A minibinder against an AraC/XylS-type helix-turn-helix domain

The chemical problem at this site is that its hydrophobic side chains lie among charged ones, mostly basic but some acidic. A binder has to cover the nonpolar surface while accommodating the charges around it. The target is an HTH araC/xylS-type domain-containing protein from Gammaproteobacteria, and the binder is a helical minibinder of 86 residues.

Target sequence: MNKLTEVLLVELIRMNFGQRDDTALLRALADKHIAKALQLMHDNPAKAWSLDTLASEVGMSRAGFAKRFKQRVEYSMFDYLTQLRLQRAQALLEDTELPLYEIASRVGYASDLAFTRTFKKRLGFTPTAYRKTVREKHAQGR

Starting binder sequence: GSIERELQEFVEELVEKLFKRSGLSRRRRRRLRRRLIELAEKVKRAAIRRLRRAIRDGDMSEEEAIDRLFDAVAAAILRRVRREAR

Here is the predicted structure of the unmutated complex.
Amino acid sequence: MNKLTEVLLVELIRMNFGQRDDTALLRALADKHIAKALQLMHDNPAKAWSLDTLASEVGMSRAGFAKRFKQRVEYSMFDYLTQLRLQRAQALLEDTELPLYEIASRVGYASDLAFTRTFKKRLGFTPTAYRKTVREKHAQGR
Amino acid sequence: GSIERELQEFVEELVEKLFKRSGLSRRRRRRLRRRLIELAEKVKRAAIRRLRRAIRDGDMSEEEAIDRLFDAVAAAILRRVRREAR
Repeated sequence: MNKLTEVLLVELIRMNFGQRDDTALLRALADKHIAKALQLMHDNPAKAWSLDTLASEVGMSRAGFAKRFKQRVEYSMFDYLTQLRLQRAQALLEDTELPLYEIASRVGYASDLAFTRTFKKRLGFTPTAYRKTVREKHAQGR
Repeated sequence: GSIERELQEFVEELVEKLFKRSGLSRRRRRRLRRRLIELAEKVKRAAIRRLRRAIRDGDMSEEEAIDRLFDAVAAAILRRVRREAR
């Protein structure tokens, strides 16, 4: 992996860690198995990742991987994946005119209704409301 | 409890949304609706046991398990409606 790719990956992971301090991020990235798992998830967030598939990719048992991931990242693998998918969906809502069913598919949801439910539950507003707010701010800022 | 009621309402809303987009007749919609409700119950039962184990083992939060339950039921319904609409 070249230096530019590594820098981009670290920045994408930092964004998904949100308001957490850099100490937690550095702990996660210092663990080579967990860092590889994070890279795999960030490279393809739509893939139907499971504890079994990620553990296999990084050469760990399922139970060992689940425990270490949660210890280093401070989210379960599934909660982290959901946050990652929603961050990617926000970017698509901001940067494209794609309909919701297409965005849902691109970030790994089978249906736009299920995507909308999770998006609203986790972020507090619907994808449509989010997009409208971002578009209104963009129009005003021009 | 309230999650089961929420899931039932979600299934009804999803089915109505998919029927509006389909070319199915009113008679086919009534017949398929009953089968989709039965399918949703089967998928729910299969998923709940698996998801409860994941929560107990610390592999998944309760909030994530509920989200995955809704997604699993939605995926099953979508596949069935697409097959019936062909």

Nothing here is measured in a laboratory: both the structures and the effects of replacements are computed.

In the starting model, the binder's first helix lies against target Leu113 and Ala114. Its third helix and the preceding loop reach target Phe78 and Asp79, a basic cluster of Arg117, Lys121 and Arg122, and the loop around Ala110. Each trial modifies the best design so far, called the template, and is compared with it.

1. Replacing serine 61 with threonine is predicted to impair binding. Ser61, in the binder loop before the third helix, hydrogen bonds to target Asp79, whereas Thr61 makes no lasting contact. Threonine still has a hydroxyl, so its added methyl group may hinder the geometry that this bond needs. Serine stays.

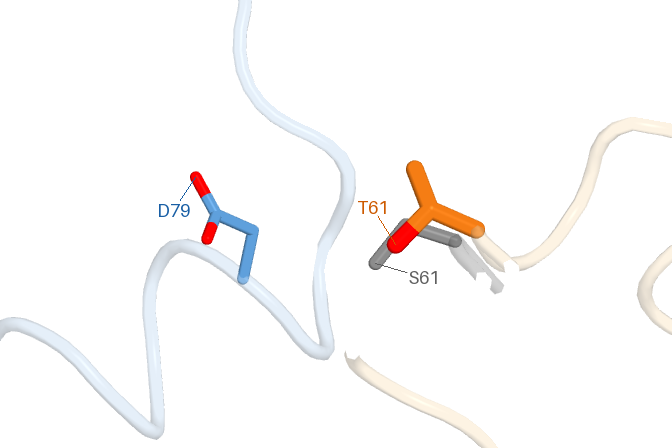
Serine 61 to threonine beside target Asp79, with the old side chain in gray, the new one in orange and the target in blue. Only one of the repeated predictions is pictured each time, with dashes for its possible hydrogen bonds; the description keeps to bonds found in a majority of the models.

2. Relative to the template, arginine 68 to asparagine gives a poorer predicted binder. Arg68, on the third helix, rests against target Phe78, and Asn68 has no persistent partner. The long arginine side chain probably serves as a cover for the aromatic ring, which asparagine is too short to provide.

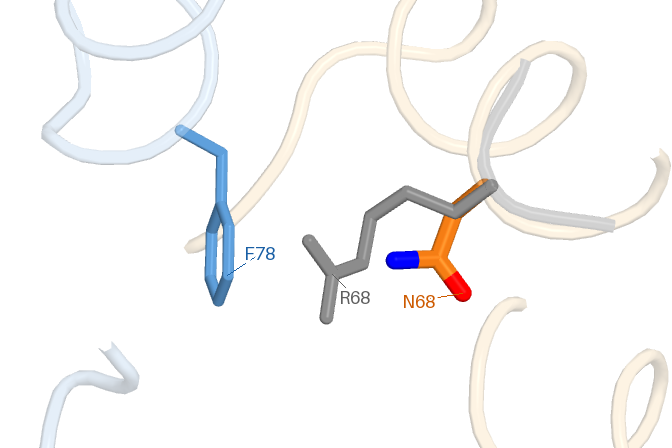
Arginine 68 to asparagine, with target Phe78.

3. The leucine 14 to lysine variant is computed to bind far worse than the template. Leu14, on the first helix, sits against target Leu113, and with lysine there the binder cannot be placed reliably on the target. No new contacts can be read, but putting a charge into a hydrophobic contact is a plausible cause.

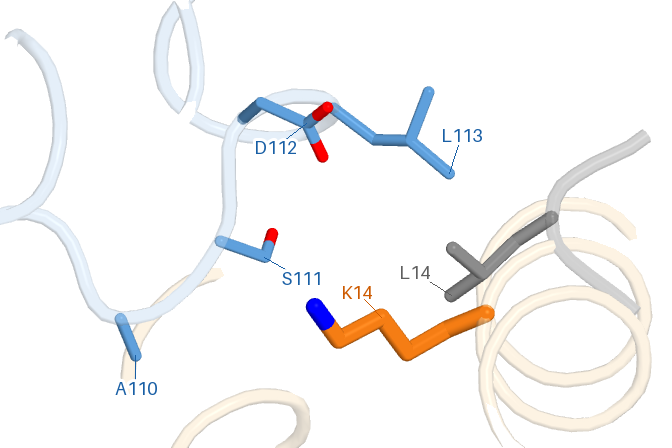
Leucine 14 to lysine, with target Ala110, Ser111, Asp112 and Leu113.

4. In the leucine 78 to valine variant, predicted recognition of the target is better. Leu78, on the third helix, presses on target Ala110, while Val78 only grazes Ala110 and Ser111. Less contact does not readily explain a gain, although a smaller side chain might let the helix settle more comfortably beside this target loop. Val78 is carried forward in the new template.

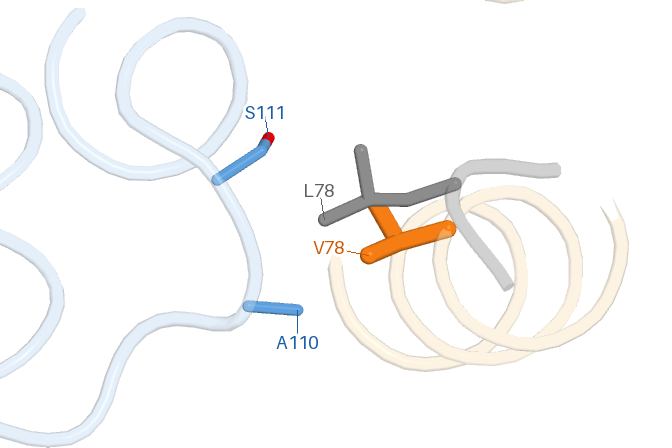
Leucine 78 to valine, with target Ala110 and Ser111.

5. Modeling leucine 14 to phenylalanine suggests that it severely impairs binding. In this template Leu14 only brushes target Ser111 and Leu113, and the ring lies more fully against both. Binder Lys17 also gains contact with Leu113, but binder Arg21 loses a salt bridge to target Asp112. The extra bulk may shift the first helix, at a cost that the added contact does not repay.

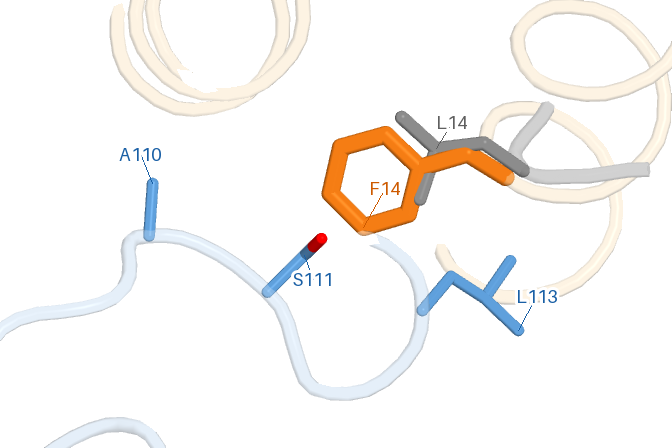
Leucine 14 to phenylalanine, with target Ala110, Ser111 and Leu113.

6. Compared with the template, phenylalanine 70 to leucine makes a far poorer binder in the prediction. Phe70, on the third helix, lies against target Arg117, and the leucine variant has no dependable docking arrangement. An aromatic face can interact favorably with a guanidinium group, so hydrophobicity alone is probably insufficient here.

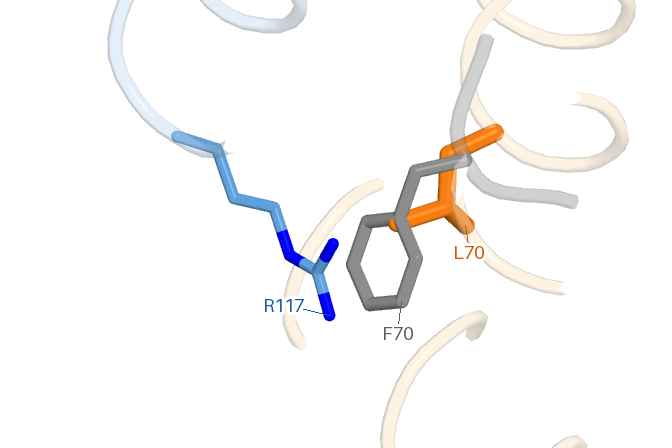
Phenylalanine 70 to leucine, with target Arg117.

7. The glutamate 64 to phenylalanine variant is expected to bind worse than the template. Glu64, early in the third helix, contacts target Phe78, hydrogen bonds to Thr82 and forms a salt bridge with Arg122, but it also lies against the like-charged Asp79. Phe64 touches Asp79, Thr82 and Arg122 without those polar bonds or the Phe78 contact, and binder Glu63 loses a backbone hydrogen bond to target Lys121. These losses apparently outweigh any relief of repulsion.

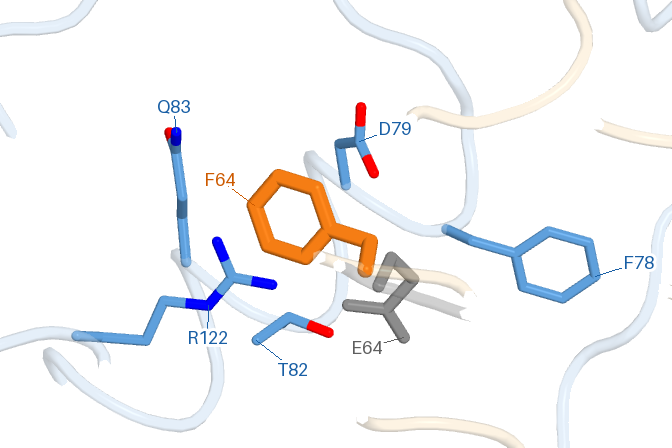
Glutamate 64 to phenylalanine, with target Phe78, Asp79, Thr82, Gln83 and Arg122.

8. With glutamate 64 changed to threonine, modeled recognition of the target improves. Thr64 stays against target Phe78 and Asp79 and hydrogen bonds to both Asp79 and Arg122. A small, neutral hydroxyl can donate to the acid and accept from the base, which probably suits this spot better than a carboxylate does. The gain comes despite losing the salt bridge, the bond to target Thr82 and the backbone bond between binder Glu63 and target Lys121. Thr64 joins Val78 in the template.

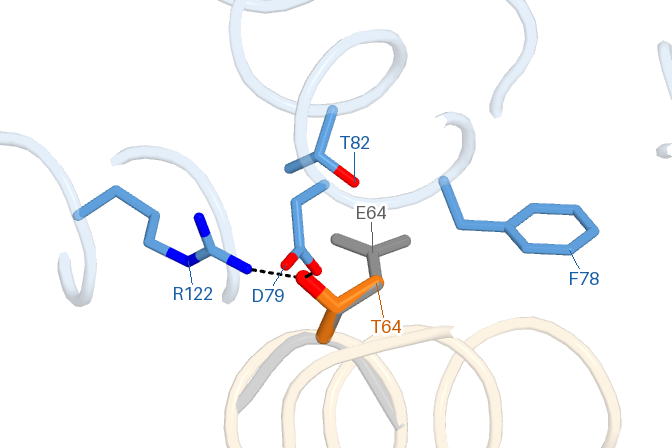
Glutamate 64 to threonine, with target Phe78, Asp79, Thr82 and Arg122.

9. Threonine 64 to lysine, as modeled, greatly weakens binding. The template's hydrogen bonds to target Asp79 and Arg122 give way to a complex too uncertain to interpret. Lysine could in principle pair with Asp79, but it is long and would bring positive charge near Arg122, and either feature may be responsible.

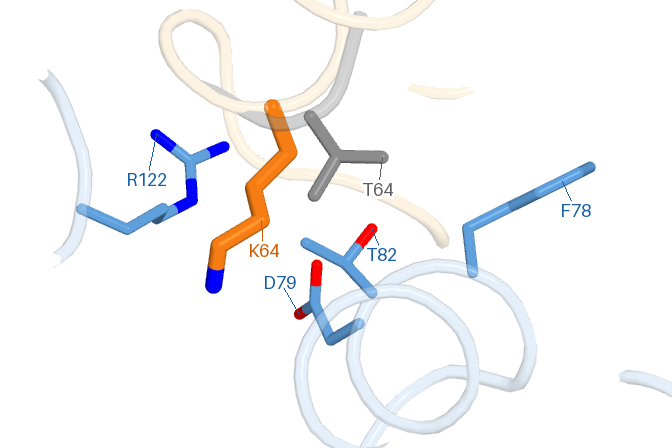
Threonine 64 to lysine, with target Phe78, Asp79, Thr82 and Arg122.

10. Against the template, arginine 21 to tyrosine yields a much poorer predicted binder. Arg21, on the first helix, forms a salt bridge with target Asp112, while Tyr21 finds no regular partner. The distant backbone hydrogen bond between binder Gly58 and target Lys70 also disappears, so the damage may involve the seating of the whole binder as well as the ion pair.

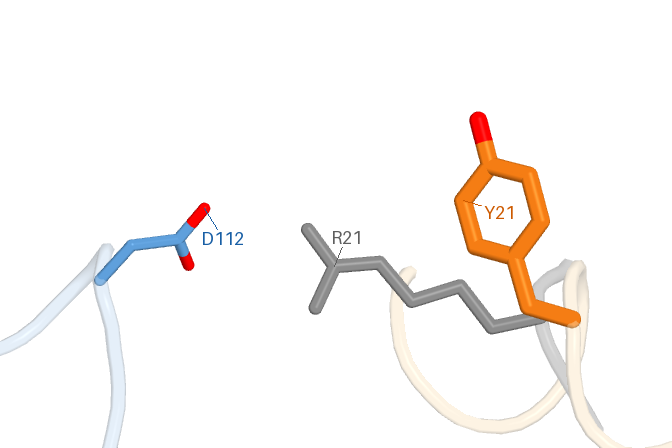
Arginine 21 to tyrosine, with target Asp112.

11. The glutamate 63 to alanine variant is predicted to bind about as well as the template. Glu63, on the third helix, lies along target Lys121 and Arg122 and pairs with the latter's charge, whereas Ala63 scarcely reaches Arg122. The salt bridges from binder Arg21 to target Asp112 and from binder Asp67 to target Lys121 go too. These ion pairs seem dispensable here, so loss of the Arg21 bridge alone is unlikely to explain trial 10. The template keeps Glu63.

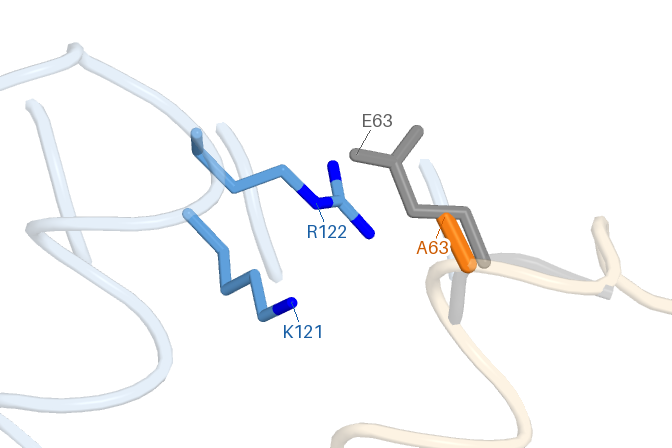
Glutamate 63 to alanine, with target Lys121 and Arg122.

12. In the aspartate 71 to glycine variant, computed recognition is poorer. Asp71, on the third helix, hydrogen bonds to the backbone of target Ala110, and glycine has no side chain to maintain that contact. Glycine also tends to destabilize helices, which may add to the cost.

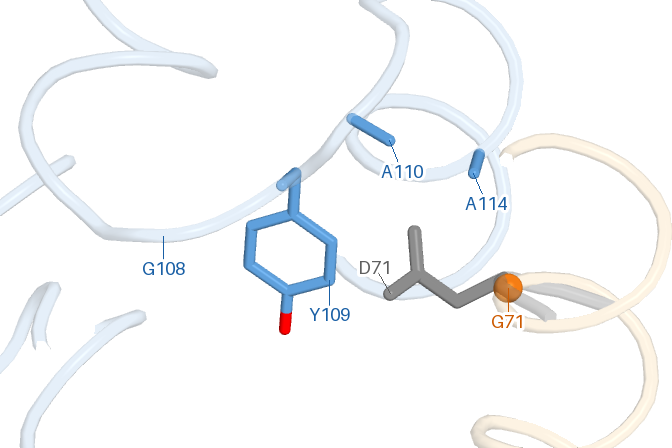
Aspartate 71 to glycine, with target Gly108, Tyr109, Ala110 and Ala114.

13. Replacing threonine 64 with tyrosine is predicted to impair binding sharply. Tyr64 leans on target Asp79 and Thr82 but gives up the Phe78 contact and the hydrogen bonds to Asp79 and Arg122. Binder Glu63 also comes away from target Lys121. As with phenylalanine, a large ring seems a poor fit for this polar spot, and tyrosine's hydroxyl is probably too far out to stand in for threonine's.

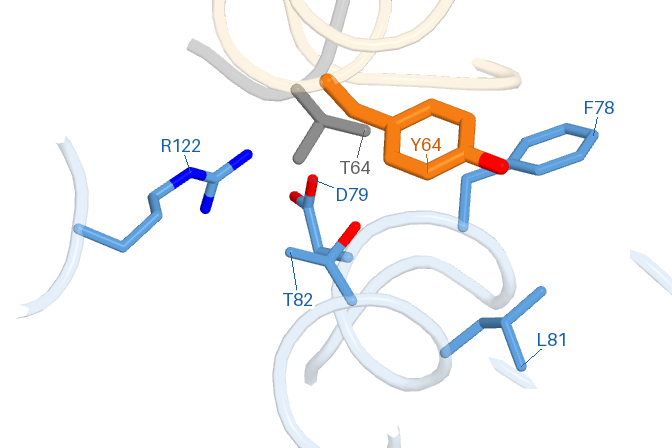
Threonine 64 to tyrosine, with target Phe78, Asp79, Leu81, Thr82 and Arg122.

14. Relative to the template, phenylalanine 10 to valine together with glutamate 13 to lysine gives a far poorer modeled binder. On the first helix, Phe10 covers target Leu113 and Ala114, and Glu13 also rests on Leu113, which Val10 and Lys13 only skim. Binder Glu6 gains packing against target Arg117, but the Arg21 salt bridge goes, as do the contacts of binder Glu63 and Asp67 with target Lys121. Uncovering the hydrophobic patch is a likely cause, though the two replacements cannot be separated.

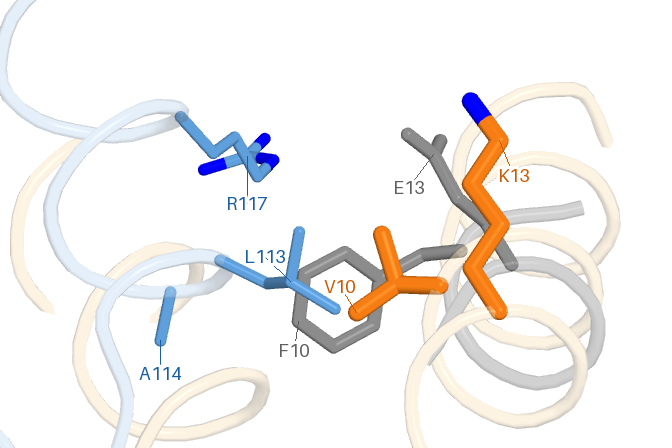
Phenylalanine 10 to valine and glutamate 13 to lysine, with target Leu113, Ala114 and Arg117.

15. The leucine 14 to phenylalanine variant, now made with Thr64 present, is again computed to bind far worse than the template. Leu14 contacts target Leu113, the ring adds Ser111, and binder Arg21 once more parts from target Asp112. Taken with the lysine result, this suggests that position 14 needs both hydrophobicity and a moderate size.

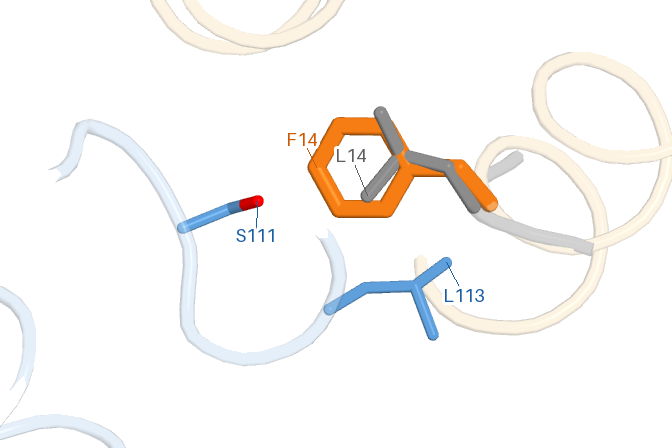
Leucine 14 to phenylalanine, with target Ser111 and Leu113.

16. With phenylalanine 10 changed to asparagine, predicted recognition is much poorer. Asn10 loses target Ala114 and hardly meets Leu113. The same peripheral contacts disappear as in trial 14, and new packing of binder Glu6 on target Arg117 and binder Asp71 on target Tyr109 does not compensate. This trial isolates position 10 and supports the view that its large nonpolar ring anchors the first helix.

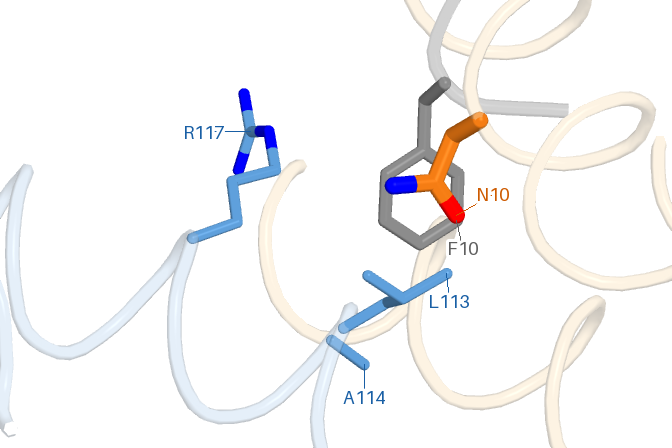
Phenylalanine 10 to asparagine, with target Leu113, Ala114 and Arg117.

17. Glutamate 13 to phenylalanine and threonine 64 to tryptophan are modeled together, and they appear to impair binding severely. In the template, Glu13 meets target Leu113 and Thr64 links target Asp79 and Arg122, but the variant has no trustworthy placement. Tryptophan would fit the pattern of the other rings at position 64, although Phe13 may contribute as well.

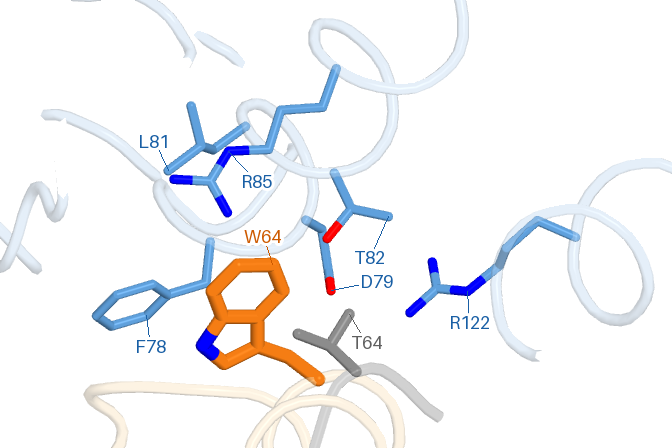
Threonine 64 to tryptophan, with target Phe78, Asp79, Leu81, Thr82, Arg85 and Arg122.

18. Compared with the template, lysine 17 to serine plus aspartate 71 to asparagine makes a better predicted binder. On the first helix, Ser17 gives up lysine's salt bridge to target Asp112 and makes no consistent contact. Asn71 keeps the hydrogen bond to the backbone of target Ala110, adds one to that of Gly108 and rests against Tyr109. An amide can donate hydrogen bonds as well as accept them, which plausibly suits an exposed loop backbone, but neither replacement is tested alone, so the gain belongs to the pair. Both are kept.

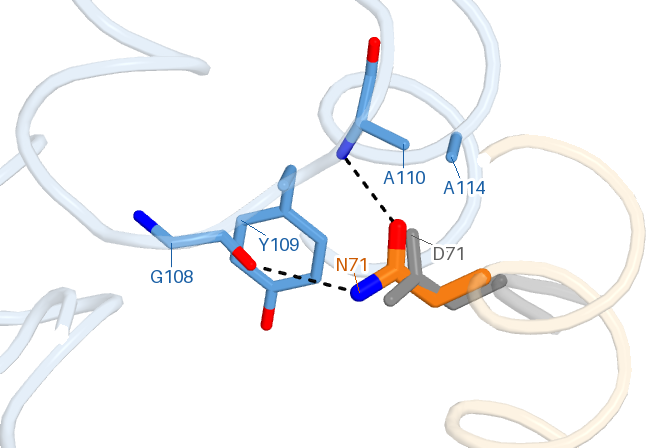
Aspartate 71 to asparagine, with target Gly108, Tyr109, Ala110 and Ala114.

The best design overall combines lysine 17 to serine, glutamate 64 to threonine, aspartate 71 to asparagine and leucine 78 to valine. It is predicted to bind far better than the starting design, and its interface is modeled with confidence.

Final binder sequence: GSIERELQEFVEELVESLFKRSGLSRRRRRRLRRRLIELAEKVKRAAIRRLRRAIRDGDMSEETAIDRLFNAVAAAIVRRVRREAR

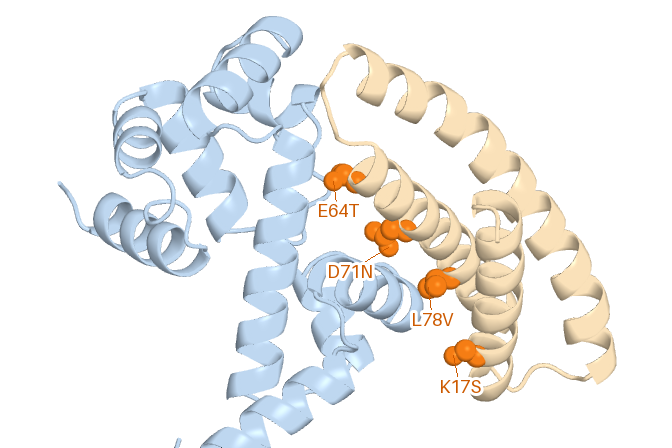
The whole final complex, with the target in pale blue, the binder in pale orange and the side chains that differ from the start as orange spheres.

The predictions favor a binder that covers target Leu113 and Ala114 from its first helix, with an aromatic ring at position 10 and a leucine-sized hydrophobe at 14. On the third helix they favor an aromatic ring at 70 against target Arg117, a long side chain such as arginine at 68 over target Phe78, and valine over leucine at 78. The preferred polar groups are compact: serine at 61 for target Asp79, threonine at 64 between Asp79 and Arg122, and a hydrogen-bonding side chain at 71 for the target loop backbone, best seen as asparagine in company with binder Ser17.

Salt bridges are a less dependable guide, since binder Glu63 can be spared while Arg21 is strongly preferred to tyrosine. The predictions argue against rings or lysine at 64, charge or extra bulk at 14, smaller nonaromatic residues at 10 and 70, threonine at 61 and glycine at 71.